Biochemist: The target is an HMA domain-containing protein from an unclassified Maribacter, possibly just one domain of it: MSNSILRQDVVEKNTSIEHNQRTSTAIVGIDGMACQEGCADKIGLNLQNTPGVIAAEVSYEKKEALVKFNPEVVSIAELESVITSTKVKTYVYSINSITIKE

The starting design is an 80-residue minibinder: EIEITFTRADMDAVRSAEDFARLFARKAVEQGHAPPSARRRIARRARRVLAGYRASEPGRAFYRELRFMRRLFRILRENQ

Modelled complex:
Amino acid sequence: MSNSILRQDVVEKNTSIEHNQRTSTAIVGIDGMACQEGCADKIGLNLQNTPGVIAAEVSYEKKEALVKFNPEVVSIAELESVITSTKVKTYVYSINSITIKE
Amino acid sequence: EIEITFTRADMDAVRSAEDFARLFARKAVEQGHAPPSARRRIARRARRVLAGYRASEPGRAFYRELRFMRRLFRILRENQ
Repeated sequence: MSNSILRQDVVEKNTSIEHNQRTSTAIVGIDGMACQEGCADKIGLNLQNTPGVIAAEVSYEKKEALVKFNPEVVSIAELESVITSTKVKTYVYSINSITIKE
Repeated sequence: EIEITFTRADMDAVRSAEDFARLFARKAVEQGHAPPSARRRIARRARRVLAGYRASEPGRAFYRELRFMRRLFRILRENQ
């Protein structure tokens, strides 16, 4: 476990500082959500649980996900896949736009 | 910070790197990041950035490659 002390304590302390320089933001337009509680919140939870995602907010009202992520850990293609593969009953989610902020 | 939005209709019309370079320049002007007079220069520079991209997917995948998108956005910063 010689690497455990270095990895866990140091990684947790450095995470917030380094993310500022490697953070990208995408706004993903989503078709197919039926409500905030059943669809948008589930998609948001799945995005938030994706390694490399720093923050995710999904709005049924706006029909979009706002995702802050580390592009060295997760790609836009993977974010899209998380959204389209989210399972809520028989709903089908698709992407209708991408806004890239740099 | 600069942001550019691509719709599904935009991406469905893209069949080549040339098409995406033109789309990028058009969006940059439309969305307020460059004057109309810079459009052709932006498109030419964007095409050079994309010349090294070998698309194993349809042309609509260009926006997914953040390494190219960062280089494209640098064109806009230099155009301020």

Where do they meet?

Structural biologist: The binder's first strand pairs with the target's C-terminal strand, with binder I2, I4, F6 and nearby R8 making backbone hydrogen bonds to target E102, I100, I98 and N96. The binder's fourth helix lies over that strand and reaches I76, A77 and E80 on a target helix. All structures and binding effects here are model predictions, so experiments could disagree.

Biochemist: Binder Y63 hydrogen-bonds to target E80 and rests against I98. What does Y63R do?

Structural biologist: It is predicted to be neutral, so the starting design remains the baseline, the best so far on which each mutant is built. The arginine touches target A77 in place of E80 and I98.

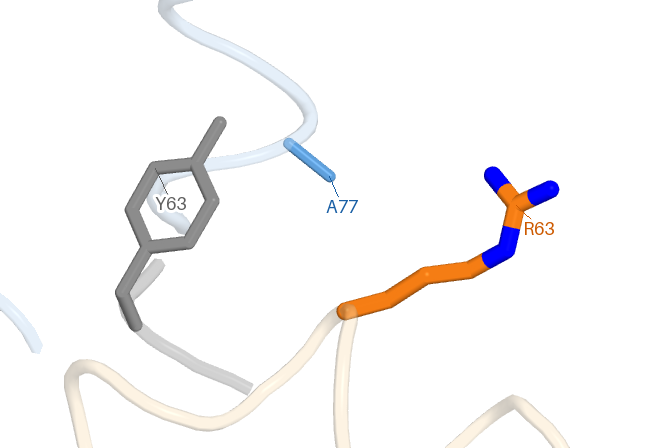
Y63R beside target A77, with the old side chain gray, the new one orange and the target blue. Dashes in these pictures mark polar contacts in a single prediction; only those that persist from model to model count as bonds in the text.

Biochemist: What about D10E, R64T and L66R together? Binder D10 has no steady contact, R64 touches target A77 and forms a salt bridge with E80, and L66 meets target F69, P71 and I76.

Structural biologist: This mutant scores level with the baseline and isn't kept. T64 touches target I76, R66 retains only P71, and binder Y63 loses its hydrogen bond. Those losses may be minor or offset.

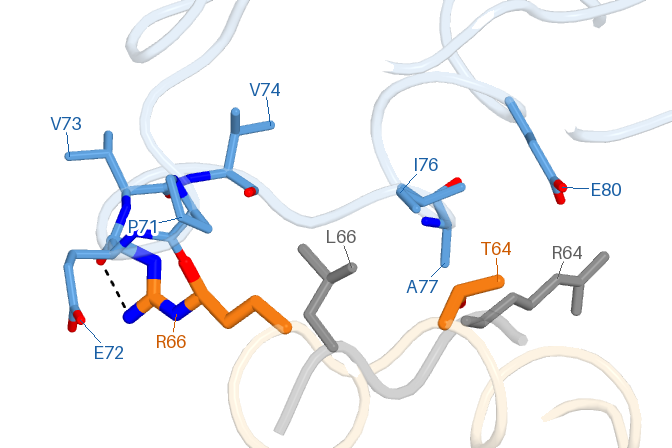
L66R and R64T near target P71, I76, A77 and E80.

Biochemist: Binder E3 lies against target T99 and K101, pairing with the lysine's charge. How does E3Q fare?

Structural biologist: The swap is predicted to be tolerated, leaving the baseline unchanged. Glutamine keeps both neighbors without the salt bridge, suggesting the charge is dispensable.

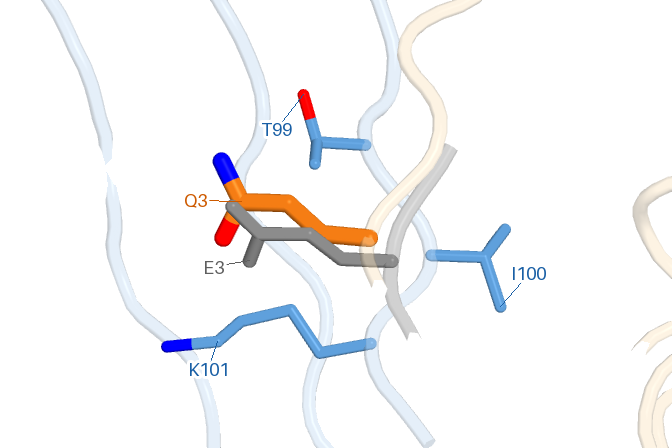
E3Q with target T99, I100 and K101.

Biochemist: And R64E, reversing the charge that faces target A77 and E80?

Structural biologist: It outperforms the baseline in silico and replaces it. E64 makes no steady target contact, but binder R8 now forms a salt bridge with E80. Binder F73 gains target K101, while L66 lets go of target F69 and P71. The reversal may favor R8 as E80's partner; losing the arginine brings no net gain in the mutant containing R64T.

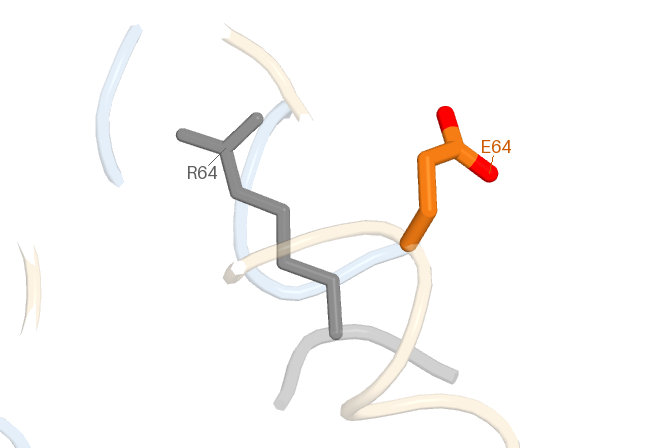
R64E, with no target residue close enough to draw.

Biochemist: Binder F68, in the fourth helix, has no steady target contact. What happens with F68H?

Structural biologist: It is predicted to be neutral and isn't carried forward. Histidine stays off the target too, which probably explains the indifference.

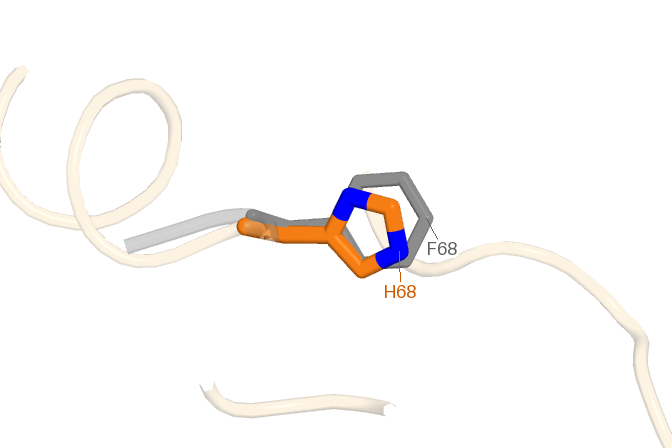
F68H, with no target residue nearby.

Biochemist: Take E1M, I4F and F73Q. Binder E1 grazes target E102, I4 pairs with the I100 backbone, and F73 covers I100, K101 and E102.

Structural biologist: That mutant scores far below the baseline. M1 touches E102 and F4 keeps the backbone bond, but Q73 reaches only E102. Uncovering hydrophobic I100 may hurt, as may the extra bulk at position 4; the effects aren't separable here.

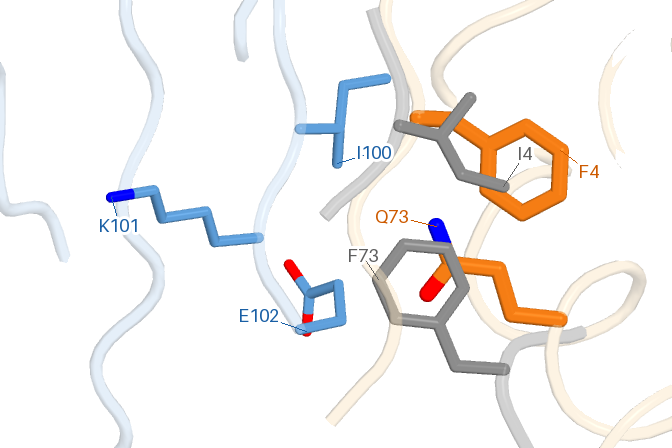
F73Q and I4F with target I100, K101 and E102.

Biochemist: How about E3M, F6S and M69H? Binder E3 touches target T99 and K101, F6 bonds to the I98 backbone, and M69 sits on I100.

Structural biologist: Together they are predicted to be strongly deleterious. The new residues keep those contacts, yet binder R8 loses a hydrogen bond to the target I95 backbone, M11 leaves target S97, and F73 leaves K101. Making two hydrophobic side chains polar may loosen the surrounding packing, despite some new contacts elsewhere.

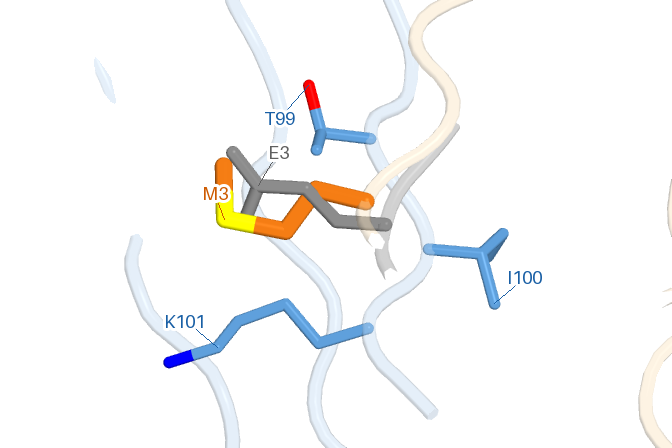
E3M with target T99, I100 and K101.

Biochemist: What does F6L do alone, at that backbone link to target I98?

Structural biologist: It underperforms in silico. The backbone bond survives, but binder R8 loses its salt bridge, M11 leaves target S97, and binder E64 comes close to the like-charged target E80. The aromatic ring may help set how the binder sits.

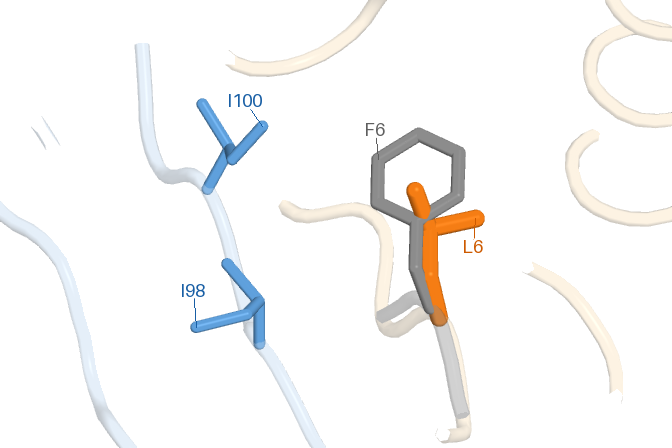
F6L with target I98 and I100.

Biochemist: And F73L, where the ring lies across target I100, K101 and E102?

Structural biologist: The swap is predicted to be damaging. Leucine, like glutamine, touches only E102. Being hydrophobic seems insufficient without the size or shape to cover I100.

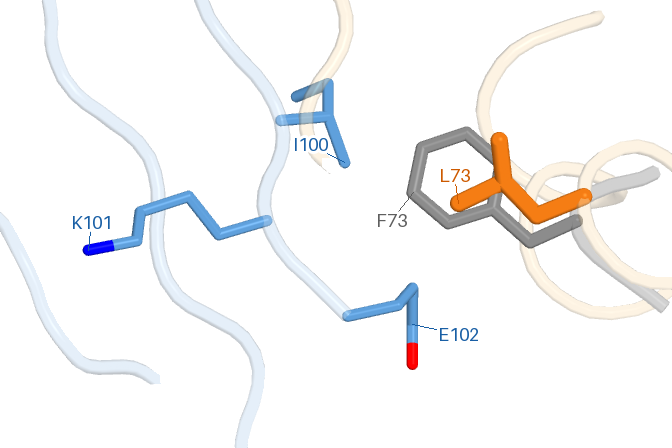
F73L with target I100, K101 and E102.

Biochemist: Consider E3N, R8T and F73G. Binder E3 and F73 rest on the target strand as before, while R8 engages target E80, I95 and N96.

Structural biologist: This mutant scores far below the baseline. Its placement is too uncertain for contacts to be read. Losing both the arginine's charge and the ring is a plausible cause, though no single swap can be blamed.

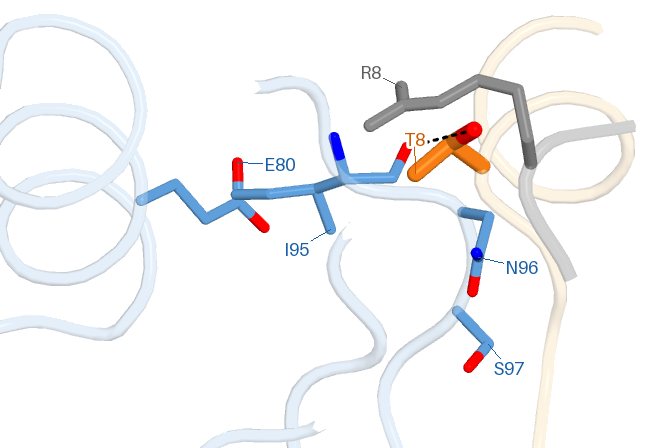
R8T with target E80, I95, N96 and S97.

Biochemist: What of E1F, F62L and Y63I? Binder E1 brushes target E102, F62 brushes I98, and Y63 contacts I76, A77 and E80, hydrogen-bonding to the last.

Structural biologist: The combination is predicted to be deleterious. F1 rests on E102, L62 has no steady contact, and I63 only skims target I76 and I100. Losing tyrosine's hold on the target helix may contribute, although the tolerated Y63R suggests its hydrogen bond isn't essential.

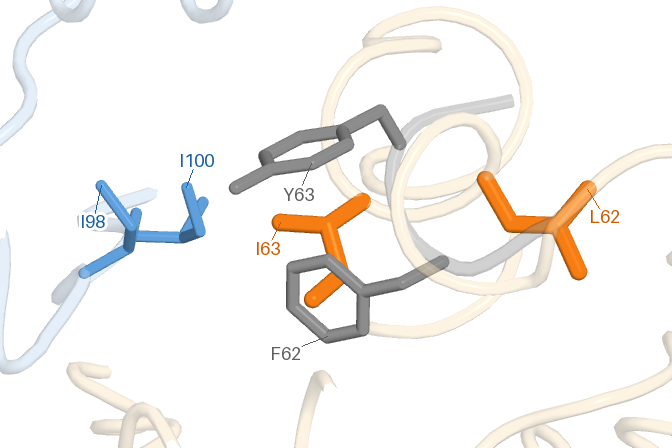
Y63I and F62L with target I98 and I100.

Biochemist: Binder P35 and E57 sit in loops and E65 in the fourth helix, none steadily touching the target. What do P35S, E57N and E65F do?

Structural biologist: They are jointly predicted to be beneficial and join R64E in the baseline. None of the new residues makes a steady target contact, but binder R60 gains a salt bridge to target E80, Y63 regains I98, and F73 loses K101. The effect looks indirect, and the contacts don't reveal which swap matters.

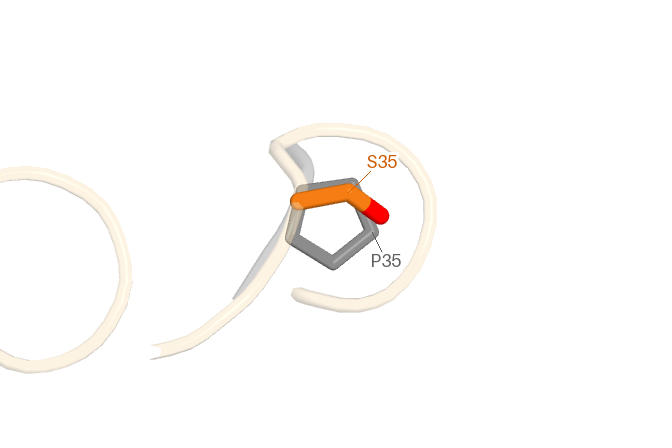
P35S, with no target residue in range.

Biochemist: On that baseline, what about F6S alone, opposite the target I98 backbone?

Structural biologist: It is predicted to be severely damaging, and no reliable bound arrangement emerges. Alongside F6L, this suggests the position needs a large hydrophobic side chain, perhaps to support the binder's strand.

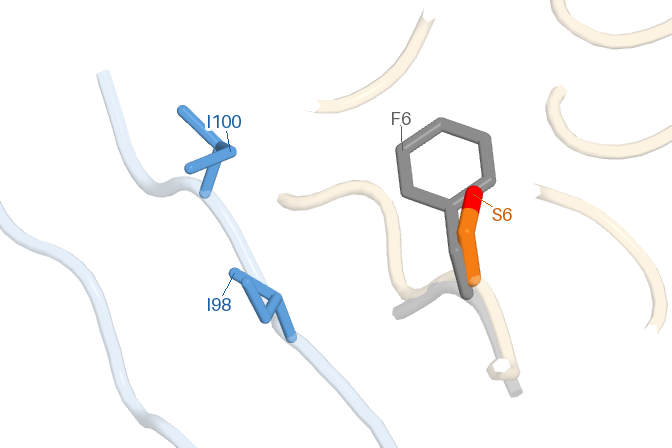
F6S with target I98 and I100.

Biochemist: Binder E1 now lightly touches target K101 and E102. How does E1L fare?

Structural biologist: It scores about even, so the baseline stands. Leucine settles against E102, but added contact at the chain's tip apparently counts for little.

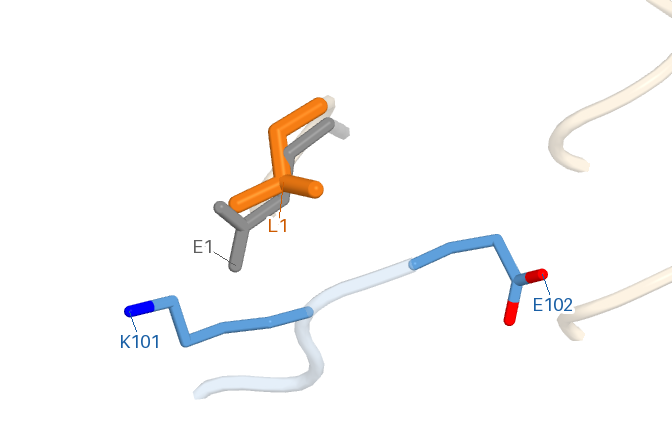
E1L with target K101 and E102.

Biochemist: And E3D, shortening the side chain that meets target T99 and K101?

Structural biologist: It is predicted to be neutral and isn't kept. Aspartate retains both contacts and adds a salt bridge to K101. As with E3Q, that charge pair seems unimportant.

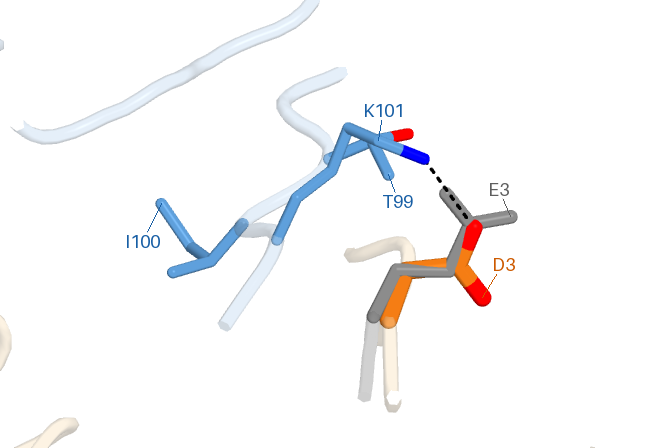
E3D with target T99, I100 and K101.

Biochemist: Binder I4 pairs with the target I100 backbone. What does I4V do?

Structural biologist: The swap is predicted to be tolerated, without displacing the baseline. The backbone bond remains, probably because valine is also beta-branched and suits a strand.

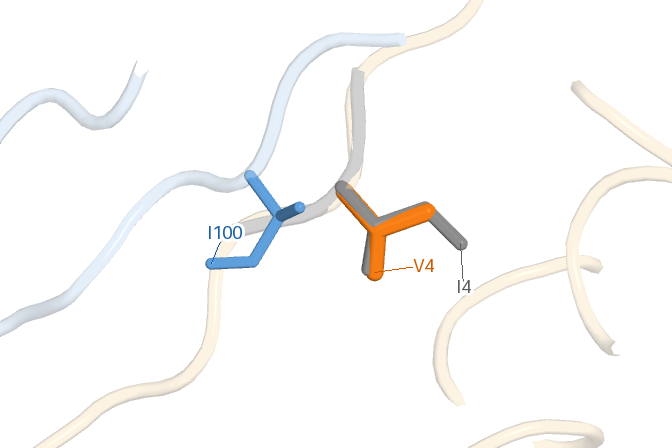
I4V with target I100.

Biochemist: Which design comes out best overall?

Structural biologist: The one carrying P35S, E57N, R64E and E65F, which scores far above the start and has a confidently predicted interface: EIEITFTRADMDAVRSAEDFARLFARKAVEQGHASPSARRRIARRARRVLAGYRASNPGRAFYEFLRFMRRLFRILRENQ

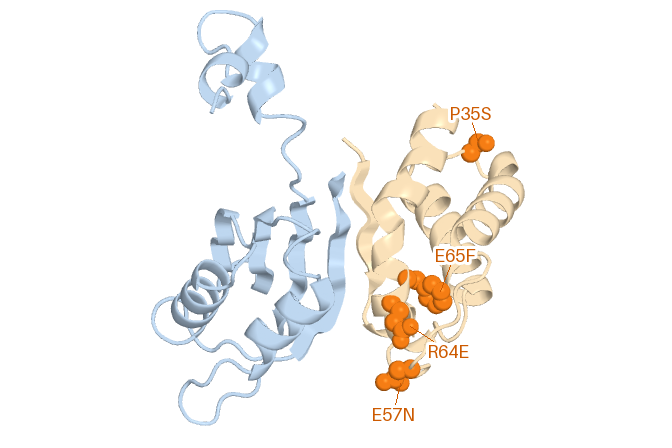
The final complex, with the target pale blue, the binder pale orange and side chains that differ from the start as orange spheres.

Biochemist: So what does this target want from a binder?

Structural biologist: The predictions favor a strand pairing with the target backbone from N96 to E102, with phenylalanine at binder position 6, and binder M69 and F73 covering target I100. They favor surrounding target E80 with binder R8, R60 and Y63, with glutamate over arginine at binder position 64. S35, N57 and F65 are favored as a group, though they lack steady target contacts.

Binder positions 1, 3 and 68 accept the single swaps tried, and position 4 accepts valine. What the predictions disfavor most clearly is a smaller or polar replacement for binder F6 or F73, where even leucine falls short.